Target, pyridoxamine 5'-phosphate oxidase from Desulfarculaceae: MSQNEIKEQIAQYLGSHPFINLATVTAQGAPQAHTVAFAAQGATVYFGTRQDTRKAANMLANPQVAYVVDQDQYAAFTEITGVQMEGVAGQVTDAQEIARANALYAAKFGESATITPSEQHIVFKIGPVRAYFLDYSKGFGHKDLVEY
Starting binder, a 92-residue minibinder: SRREILREVADALERVAEREMDDPDDEDEYVFVYWFARAIREGNREQARRAFEMMERYAHRFNISRELLEILRRYFDGEIDPVELLDLLEAL

Predicted complex (target, then binder):
């Protein structure tokens, strides 16, 4: 498959799954893991969180992140799929981009789902850098690599 | 009024979630509870049902109690009304 075909599979996978398992790094280089709901446009991920969270502090200090999106359950090893993403986090402050992120949330989760910056909450995006798309239906351990 | 009762239901739901939180990072694990509460507060039953279905589907990931889910299921099945829902939520 071409790079573009694999990137489209990743975009569809992100659109059909509600959470990322996000890895962030402390200022000291220690990894931390989190689970967050998200919406995506292509492979660009958006989510909001409180500004006083460990994940927010880590991403503001060190934007290098990774995440996994996969299935909670599958009936057989041949059904294993997943996305492993290396990405760059950044705060979103542009009003038009925030409006688009909220539209993506509403489309994915319904009109009551919003991410709006406030005194306590900030919006992040994760831009894609490099990803593996896992698809064991093509063979045990099959991964397709893409660069963004 | 019905709107006032639904507002109290939404507040009670948020209090149930907040009693289980140890730190700010925990809030992200209760996102569907907050979206449910917002839908209830706005009188939007269809959005509340959508959020509840996500809570049900992912309860194993979000530490959502079986007792809370059962109370909400009874509400959507028409077994209890908003006043009774409020009383049950306050008792959790």
């Amino acid at each position: 498959m071409s790079q573009n075909e694999i990137k489209e599979q990743i975009a569809q996978y992100l659109g059909s799954h509600p959470f990322i398992n996000l890895a962030t790094v402390t200022a000291q280089g220690a990894p931390q893991a989190h689970t967050v709901a998200f919406a995506a446009q292509g492979a660009t991920v958006y989510f909001g969180t409180r500004q006083d969270t460990r994940k927010a502090a880590n991403m503001l200090a060190n934007p290098q992140v990774a995440y996994v999106v996969d299935q909670d359950q599958y009936a057989a090893f041949t059904e294993i799929t997943g996305v492993q993403m290396e990405g760059v986090a950044g705060q979103v402050t542009d009003a038009q981009e925030i409006a688009r992120a909220n539209a993506l949330y509403a489309a994915k989760f319904g009109e009551s789902a919003t991410i709006t910056p406030s005194e306590q909450h900030i919006v992040f995006k994760i831009g894609p850098v490099r990803a593996y798309f896992l698809d064991y239906s093509k063979g045990f351990g099959h991964k397709d690599l893409v660069e963004y | 009024s019905r709107r006032e009762i639904l507002r109290e239901v939404a507040d009670a739901l948020e209090r149930v979630a907040e009693r289980e939180m140890d730190d700010p990072d925990d809030e992200d694990e209760y996102v569907f509870v907050y979206w449910f509460a917002r839908a209830i507060r706005e009188g939007n039953r269809e959005q509340a049902r959508r959020a509840f279905e996500m809570m049900e589907r992912y309860a194993h990931r979000f530490n959502i109690s079986r007792e809370l889910l059962e109370i909400l299921r009874r509400y959507f099945d028409g077994e209890i009304d908003p006043v009774e829902l409020l009383d049950l939520l306050e008792a959790l």

Enzymes of this name produce pyridoxal 5'-phosphate, the active form of vitamin B6. The structures and outcomes described here were all computed, not measured: they are a model's predictions of how well each interface binds.

The site on the target combined a greasy patch with a charged rim. P18, F19, Y105 and F109 offered hydrophobic and aromatic surface, and R50, R54 and K55 supplied positive charge. H34, T49, D72, H121 and the stretch from G110 to T114 added polar groups. The starting binder met this site mainly through its second and third helices and the loop after the third. F32, W35, M54, Y58 and F62 covered the greasy patch, while D25, E27 and D28 faced the basic residues. Q47 and R38 reached the 110–114 stretch, and H60 and R61 lay near D72.

Each mutant was built from the best design so far, and its substitutions were carried forward only if it was predicted to bind better.

### Mutant 1: W35F + E42N + R61K

For W35F + E42N + R61K, the model expected binding to hold, so the best design so far was kept. On helix 2, W35 had packed on the target's Y105, F109, S112 and A113. F35 still covered Y105, F109 and A113, and its backbone hydrogen-bonded to S112. E42 had only grazed S112, and N42 made no lasting contact. In the loop, R61 had packed on F19, hydrogen-bonded to N21 and paired with D72, all of which K61 lost. Phenylalanine probably sufficed because it is also a large aromatic.

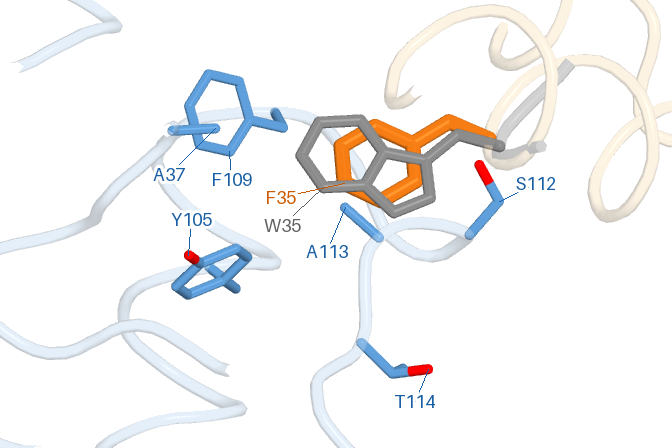
Close-up of W35F, with the old side chain in gray, the new one in orange and the target's A37, Y105, F109, S112, A113 and T114 in blue. Each close-up shows one of several predicted models, with close polar atoms joined by dashes; the discussion ignores those that don't recur across predictions.

### Mutant 2: D28Q + W35Q + R38F

The thing to know about D28Q + W35Q + R38F is that it was predicted to weaken the interaction with the target severely; none of it was carried forward. All three positions lie on helix 2. D28 had formed a salt bridge with the target's K55 and a hydrogen bond to T49. Q28 instead hydrogen-bonded to the backbone of A37 and G48. Q35 kept only the contact with A113, and F38 touched S112 but lost T114. A likely contributor was the polar glutamine at 35, a poor match for the aromatic Y105 and F109, though the three substitutions cannot be separated.

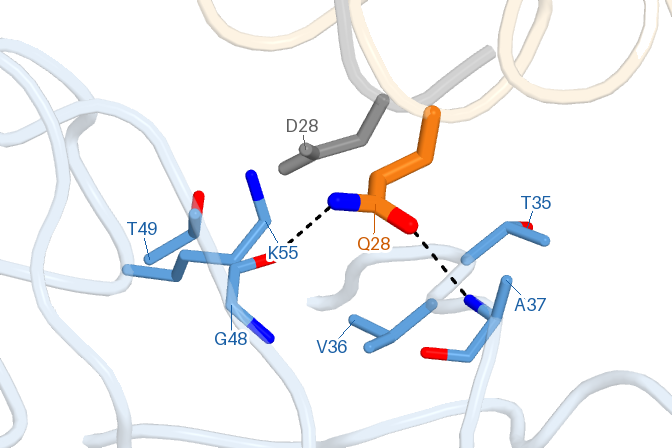
Close-up of D28Q beside the target's T35, V36, A37, G48, T49 and K55.

### Mutant 3: F32L + M54S

When F32L + M54S was introduced into the best design so far, predicted binding to the target was weakened, and the parent was retained. F32 on helix 2 had packed on the target's F19 and F109, and M54 on helix 3 on P18 and F109. L32 only brushed F19, and S54 made no stable contact. Both changes reduced hydrophobic surface against F109, which plausibly explains the loss, but not how it divided between them.

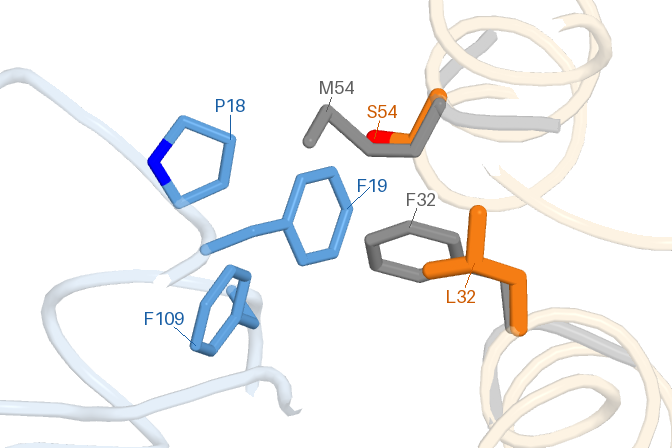
Close-up of F32L and M54S beside the target's P18, F19 and F109.

### Mutant 4: E29D + A51Q

For E29D + A51Q, the model expected binding to rise, and both substitutions were carried forward. Position 29 on helix 2 touched nothing on the target before or after. On helix 3, A51 had also been without contacts, whereas Q51 hydrogen-bonded to S112 and to the backbone of F109. W35 gained links to S112 and T114 as well. The new hydrogen bonds probably helped, since alanine's side chain can form none, but E29D was never tested apart from A51Q.

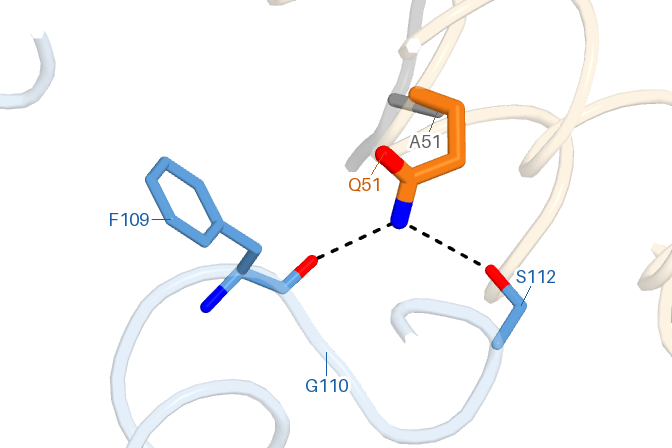
Close-up of A51Q beside the target's F109, G110 and S112.

### Mutant 5: E27R + D28F + Y58M

The thing to know about E27R + D28F + Y58M is that it was predicted to weaken the interaction with the target by a wide margin, so the best design so far stood. E27 had packed on the target's R50 and hydrogen-bonded to H121; R27 held no steady contact. F28 lost the salt bridge with K55 and merely grazed T35. On helix 3, Y58 had touched P18, F19 and D72, while M58 kept only F19. Placing a positive arginine near the target's own R50 and K55 probably caused repulsion.

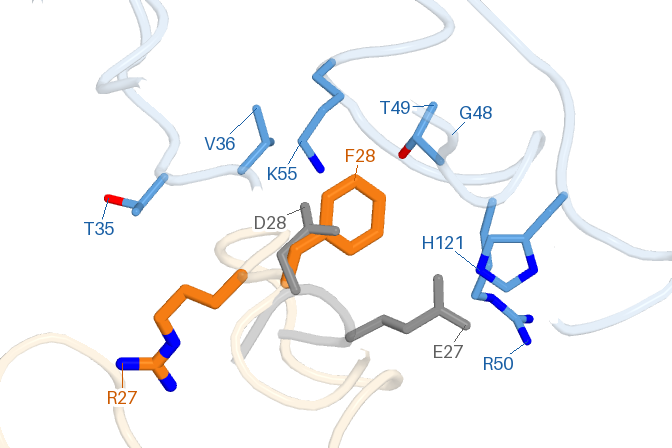
Close-up of D28F and E27R beside the target's T35, V36, G48, T49, R50, K55 and H121.

### Mutant 6: E27D + F62V

When E27D + F62V was introduced into the best design so far, predicted binding to the target was weakened, and neither substitution was kept. D27 stayed on R50 and lost H121, yet gained hydrogen bonds to T49 and the backbone of R50, plus a salt bridge with K55. In the loop, V62 packed on F19 as F62 had. Elsewhere, D25 lost its salt bridge with K55 and W35 its hydrogen bond to T114. The contacts at the substituted positions do not explain the decline.

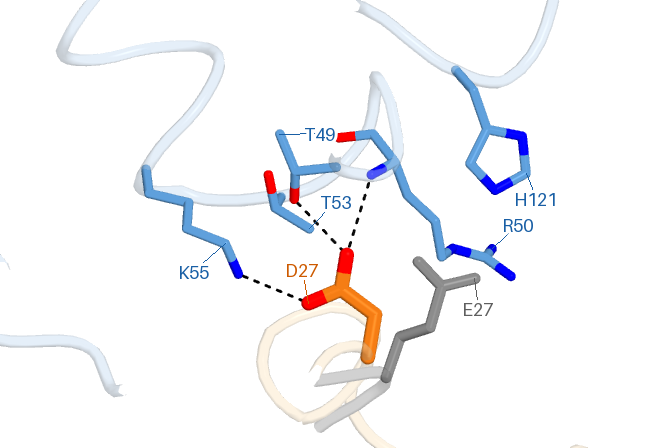
Close-up of E27D beside the target's T49, R50, T53, K55 and H121.

### Mutant 7: P24E + Q47Y + R50E

For P24E + Q47Y + R50E, the model expected binding to fall steeply, and the parent design was retained. P24, in the loop before helix 2, had packed on the target's D52 and T53; E24 only skimmed R54. Y47 on helix 3 gave up E111 for contacts with F109, G110 and S112. The binder's own R50 had packed on F109 and G110 and hydrogen-bonded to the backbone of K108, whereas E50 made no steady contact. An acid placed where P24 had met D52 may have been repelled, although the other two changes could matter as much.

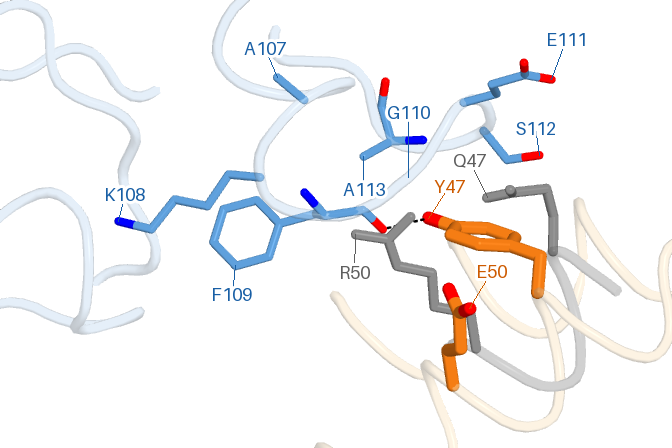
Close-up of Q47Y and R50E beside the target's A107, K108, F109, G110, E111, S112 and A113.

### Mutant 8: E8R + R50I + F62L

The thing to know about E8R + R50I + F62L is that it was predicted to strengthen the interaction with the target, and all three substitutions were carried forward. Position 8 on helix 1 made no contact either way. I50 gave up the hydrogen bond to K108 and barely reached F109, while L62 still packed on F19. Elsewhere, the binder's E18 formed a salt bridge with the target's R50, and D25 hydrogen-bonded to H34 and the backbone of K55. D25 and D28 lost their salt bridges with K55. The direct contacts do not account for the gain; the new pairing of opposite charges at E18 may have contributed.

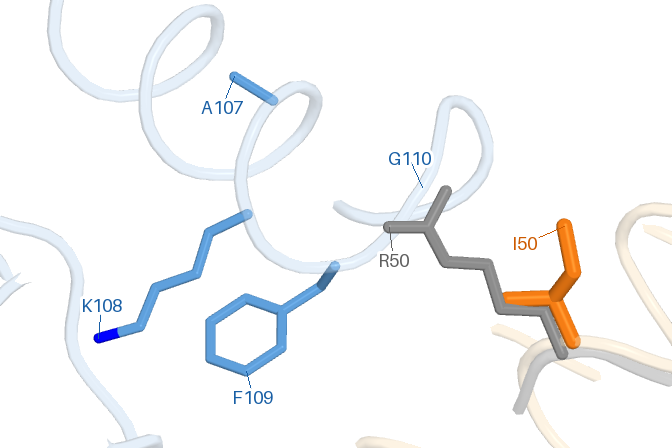
Close-up of R50I beside the target's A107, K108, F109 and G110.

### Mutant 9: E18Q + E27Q

When E18Q + E27Q was introduced into the best design so far, predicted binding to the target was weakened, and the parent was kept. E27 had by then become a hub, packing on T49 and R50, hydrogen-bonding to T49, H121 and the backbone of R50, and pairing with K55. Q27 held none of this, and Q18 only grazed R50. D28 regained its salt bridge with K55. The probable cost was the loss of two negative charges beside a basic surface.

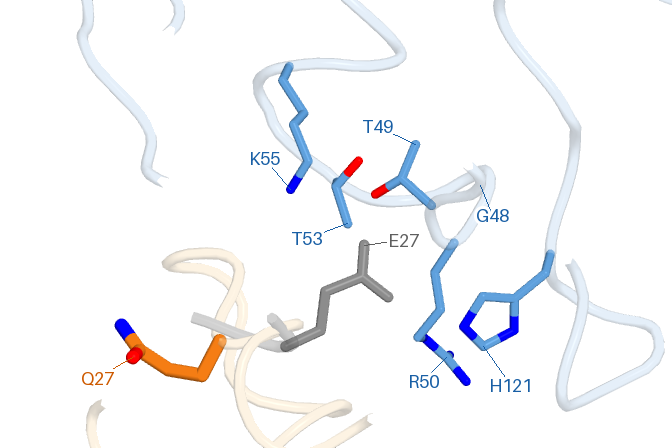
Close-up of E27Q beside the target's G48, T49, R50, T53, K55 and H121.

### Mutant 10: E18Q + E27D

For E18Q + E27D, the model expected binding to fall, so neither substitution was adopted. Q18 again lost the salt bridge with the target's R50. D27 kept its contacts with R50 and H121 but lost T49 and K55, while D25 and D28 took up the pairing with K55. Removing the charge at 18 probably mattered, since glutamine cannot form a salt bridge, but the share due to D27 remained unclear.

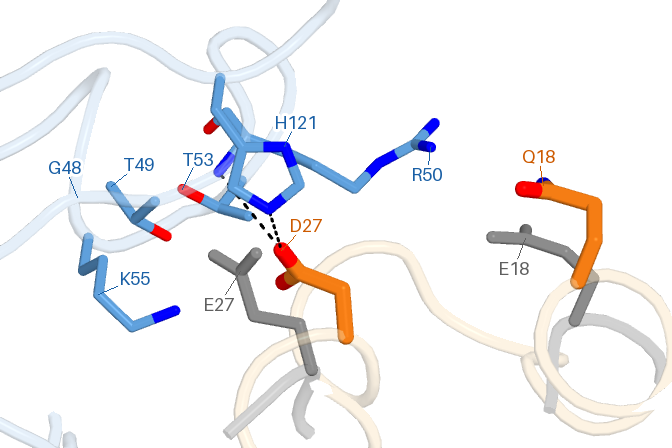
Close-up of E27D and E18Q beside the target's G48, T49, R50, T53, K55 and H121.

### Mutant 11: Q47A + R61K + N63Q

The thing to know about Q47A + R61K + N63Q is that it was predicted to weaken the interaction with the target, and the best design so far was unchanged. Q47 had packed on E111 and hydrogen-bonded to its backbone; A47 scarcely met E111 and S112. K61 kept both the packing on F19 and the salt bridge with D72, and position 63 made no contact before or after. E18 lost its salt bridge with R50, and E27 its contacts with T49. These contacts do not single out a cause.

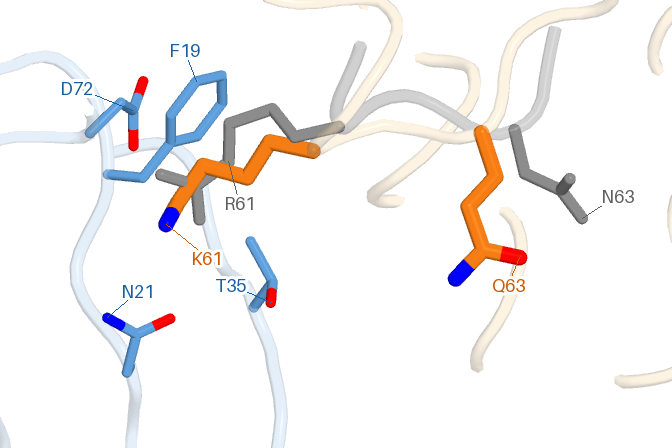
Close-up of R61K and N63Q beside the target's F19, N21, T35 and D72.

### Mutant 12: R3E + R38N + Q47A

When R3E + R38N + Q47A was introduced into the best design so far, predicted binding to the target was left essentially unchanged, and the parent was retained. Position 3 on helix 1 was clear of the target throughout. N38 lost R38's packing on T114 but kept the hydrogen bond to the backbone of S112, probably because asparagine is still polar. A47 again lost its hydrogen bond to E111, so that loss need not be costly by itself.

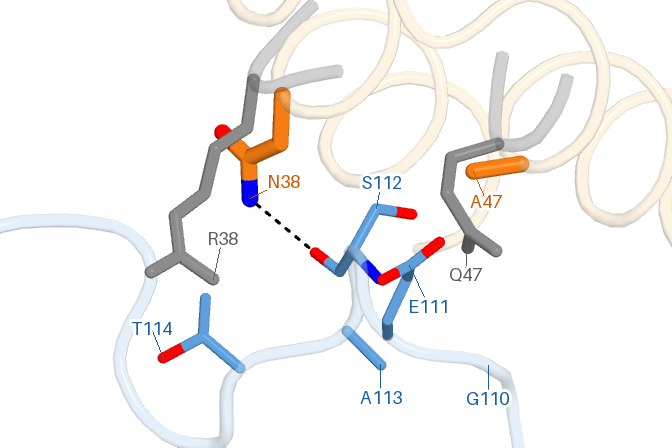
Close-up of R38N and Q47A beside the target's G110, E111, S112, A113 and T114.

### Mutant 13: E27R + H60D

For E27R + H60D, the model expected binding to fall, and neither substitution was carried forward. R27 lost every contact E27 had made with T49, R50, K55 and H121. In the loop, H60 had hydrogen-bonded to D72, and D60 made no lasting contact. Each replacement set like charge against like, arginine near R50 and K55 and aspartate near D72, which is the likeliest reason for the decline.

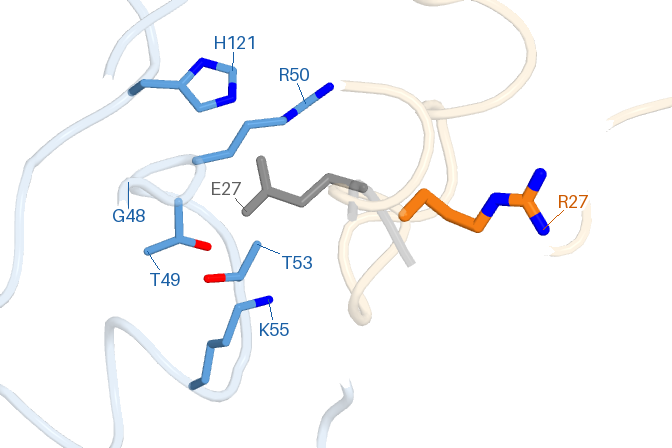
Close-up of E27R beside the target's G48, T49, R50, T53, K55 and H121.

### Mutant 14: E27Y + Q51M + R61V

The thing to know about E27Y + Q51M + R61V is that it was predicted to leave the interaction with the target about as strong as before, so the parent was kept. Y27 gave up the hydrogen bonds and salt bridge of E27 but packed on T49, R50 and H121. M51 exchanged its hydrogen bonds for packing on F109. V61 lost F19 and D72 and only grazed T35. The broad aromatic surface of Y27 may have offset the lost polar contacts.

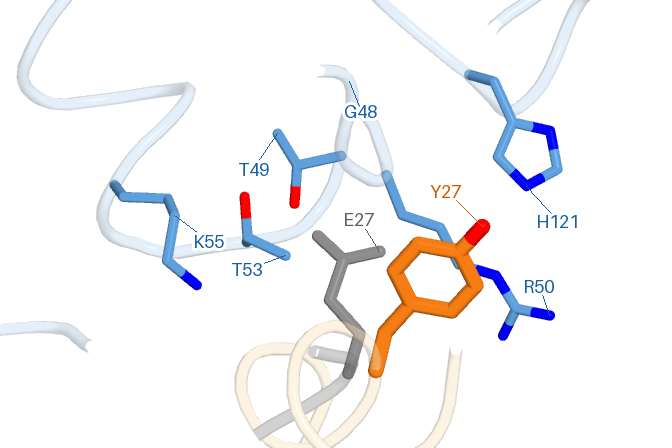
Close-up of E27Y beside the target's G48, T49, R50, T53, K55 and H121.

### Mutant 15: F32L + Q51Y

When F32L + Q51Y was introduced into the best design so far, predicted binding to the target was essentially unchanged, and neither substitution was adopted. L32 still packed on F19 but lost F109. Y51 packed on F109 and S112 and hydrogen-bonded to the backbone of F109 and A113. The larger aromatic at 51 may have restored the cover over F109 that L32 gave up.

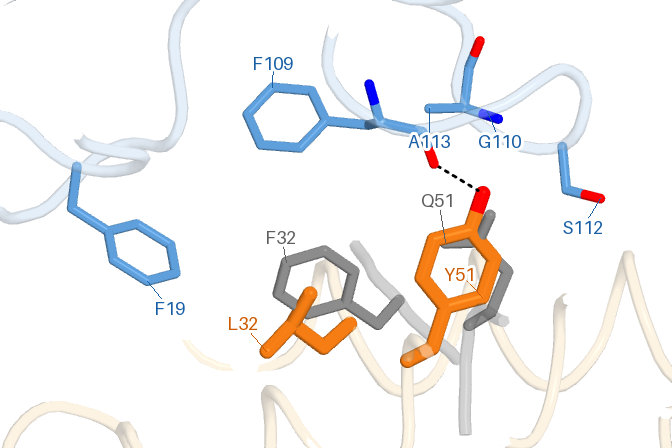
Close-up of Q51Y and F32L beside the target's F19, F109, G110, S112 and A113.

### Mutant 16: D28N + L62F

For D28N + L62F, the model expected binding to fall, and the parent stood. N28 still packed on V36 but exchanged a hydrogen bond to the backbone of A37 for one to K55. F62, a return to the starting residue, packed on F19 just as L62 had. E27 lost its salt bridge with K55, while D25 gained one. Removing a negative charge near K55 probably hurt, though L62F may have shared in the effect.

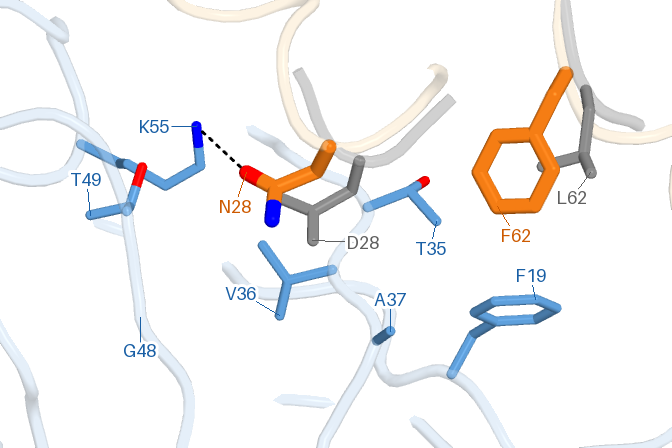
Close-up of D28N and L62F beside the target's F19, T35, V36, A37, G48, T49 and K55.

### Mutant 17: Q47Y + Y58M + R61L

The thing to know about Q47Y + Y58M + R61L is that it was predicted to weaken the interaction with the target drastically, and the best design so far was kept. Q47 had held E111, Y58 had packed on P18 and F19, and R61 had joined F19 to D72. The model did not place the mutant reliably enough for new contacts to be read. Losing the aromatic ring at 58 may have contributed, but the cause cannot be assigned.

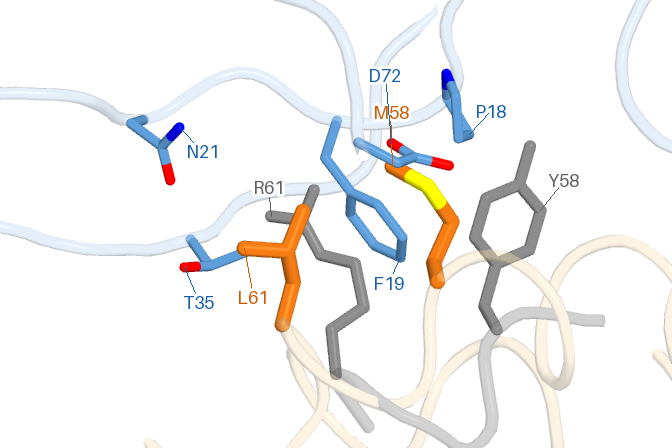
Close-up of Y58M and R61L beside the target's P18, F19, N21, T35 and D72.

### Mutant 18: E18K + E27K + R38E

When E18K + E27K + R38E was introduced into the best design so far, predicted binding to the target was greatly weakened, and the parent was retained. K18 and K27 held no steady contacts, so the links to T49, R50, K55 and H121 disappeared. E38 only touched the edge of S112 and lost T114. Two lysines facing the target's R50 and K55 probably turned attraction into repulsion.

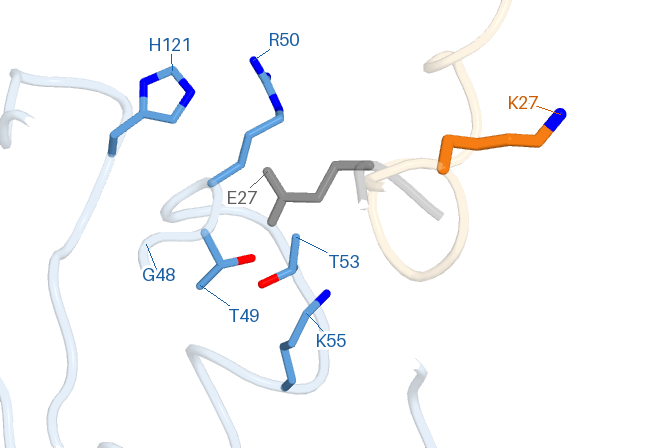
Close-up of E27K beside the target's G48, T49, R50, T53, K55 and H121.

### Mutant 19: F32A + W35R + A39V

For F32A + W35R + A39V, the model expected binding to fall sharply, and none of the three was adopted. F32 had packed on F19 and F109, W35 had spanned Y105, F109 and S112 to T114, and A39 had lain at the edge of S112. The predicted complex was too uncertain to show what replaced these contacts. The likeliest cause was the loss of two large aromatics from the greasy patch.

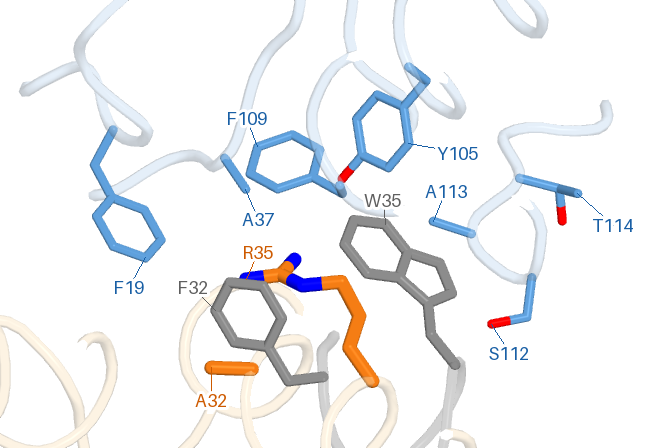
Close-up of W35R and F32A beside the target's F19, A37, Y105, F109, S112, A113 and T114.

### The final design

The best design overall was mutant 8, which carried E8R, E29D, R50I, A51Q and F62L relative to the start and was predicted to bind better than it.

Final binder: SRREILRRVADALERVAEREMDDPDDEDDYVFVYWFARAIREGNREQARIQFEMMERYAHRLNISRELLEILRRYFDGEIDPVELLDLLEAL

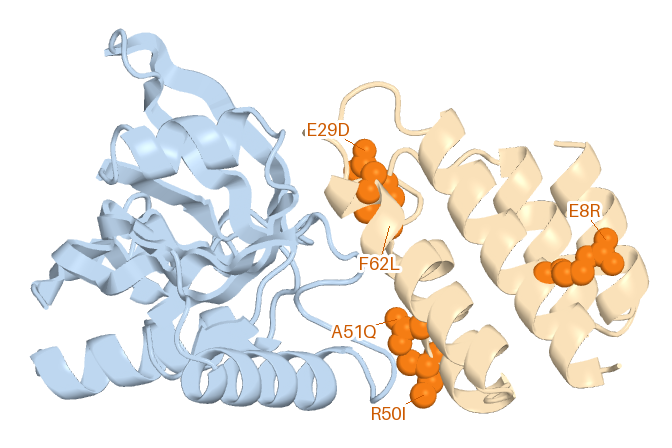
The whole final complex, with the target in pale blue, the binder in pale orange and the side chains that differ from the start shown as orange spheres.

### What this target wants from a binder

The predictions favor a hydrophobic, largely aromatic core on helices 2 and 3. Position 35 wants a large aromatic against Y105 and F109: phenylalanine was tolerated, while glutamine and arginine appeared only in mutants that fell far. Position 32 wants hydrophobic bulk, and leucine held when tyrosine at 51 covered F109. M54 and Y58 are best left alone, although their replacements were never tested singly. At 62, leucine served well against F19.

Beside R50 and K55, the predictions favor acids at 18, 27 and 28. Every mutant with lysine or arginine at 27 was predicted to be weaker, whereas tyrosine there was tolerated. Even aspartate at 27 came only with losses, always alongside another change. D25 also served this basic edge but was never varied.

Near S112, position 51 suits glutamine, and methionine or tyrosine held in company. Position 38 should stay polar without turning acidic. Q47 is useful but perhaps not essential, since alanine held in one of two mutants; tyrosine there came only with steep losses. R61 likewise seems replaceable, given that lysine and valine each held once.

What to avoid, then, is positive charge facing R50 and K55, polar or charged side chains against the aromatic patch, and an acid at 24, 50 or 60, with the caution that each of those acids was tried only once and in combination.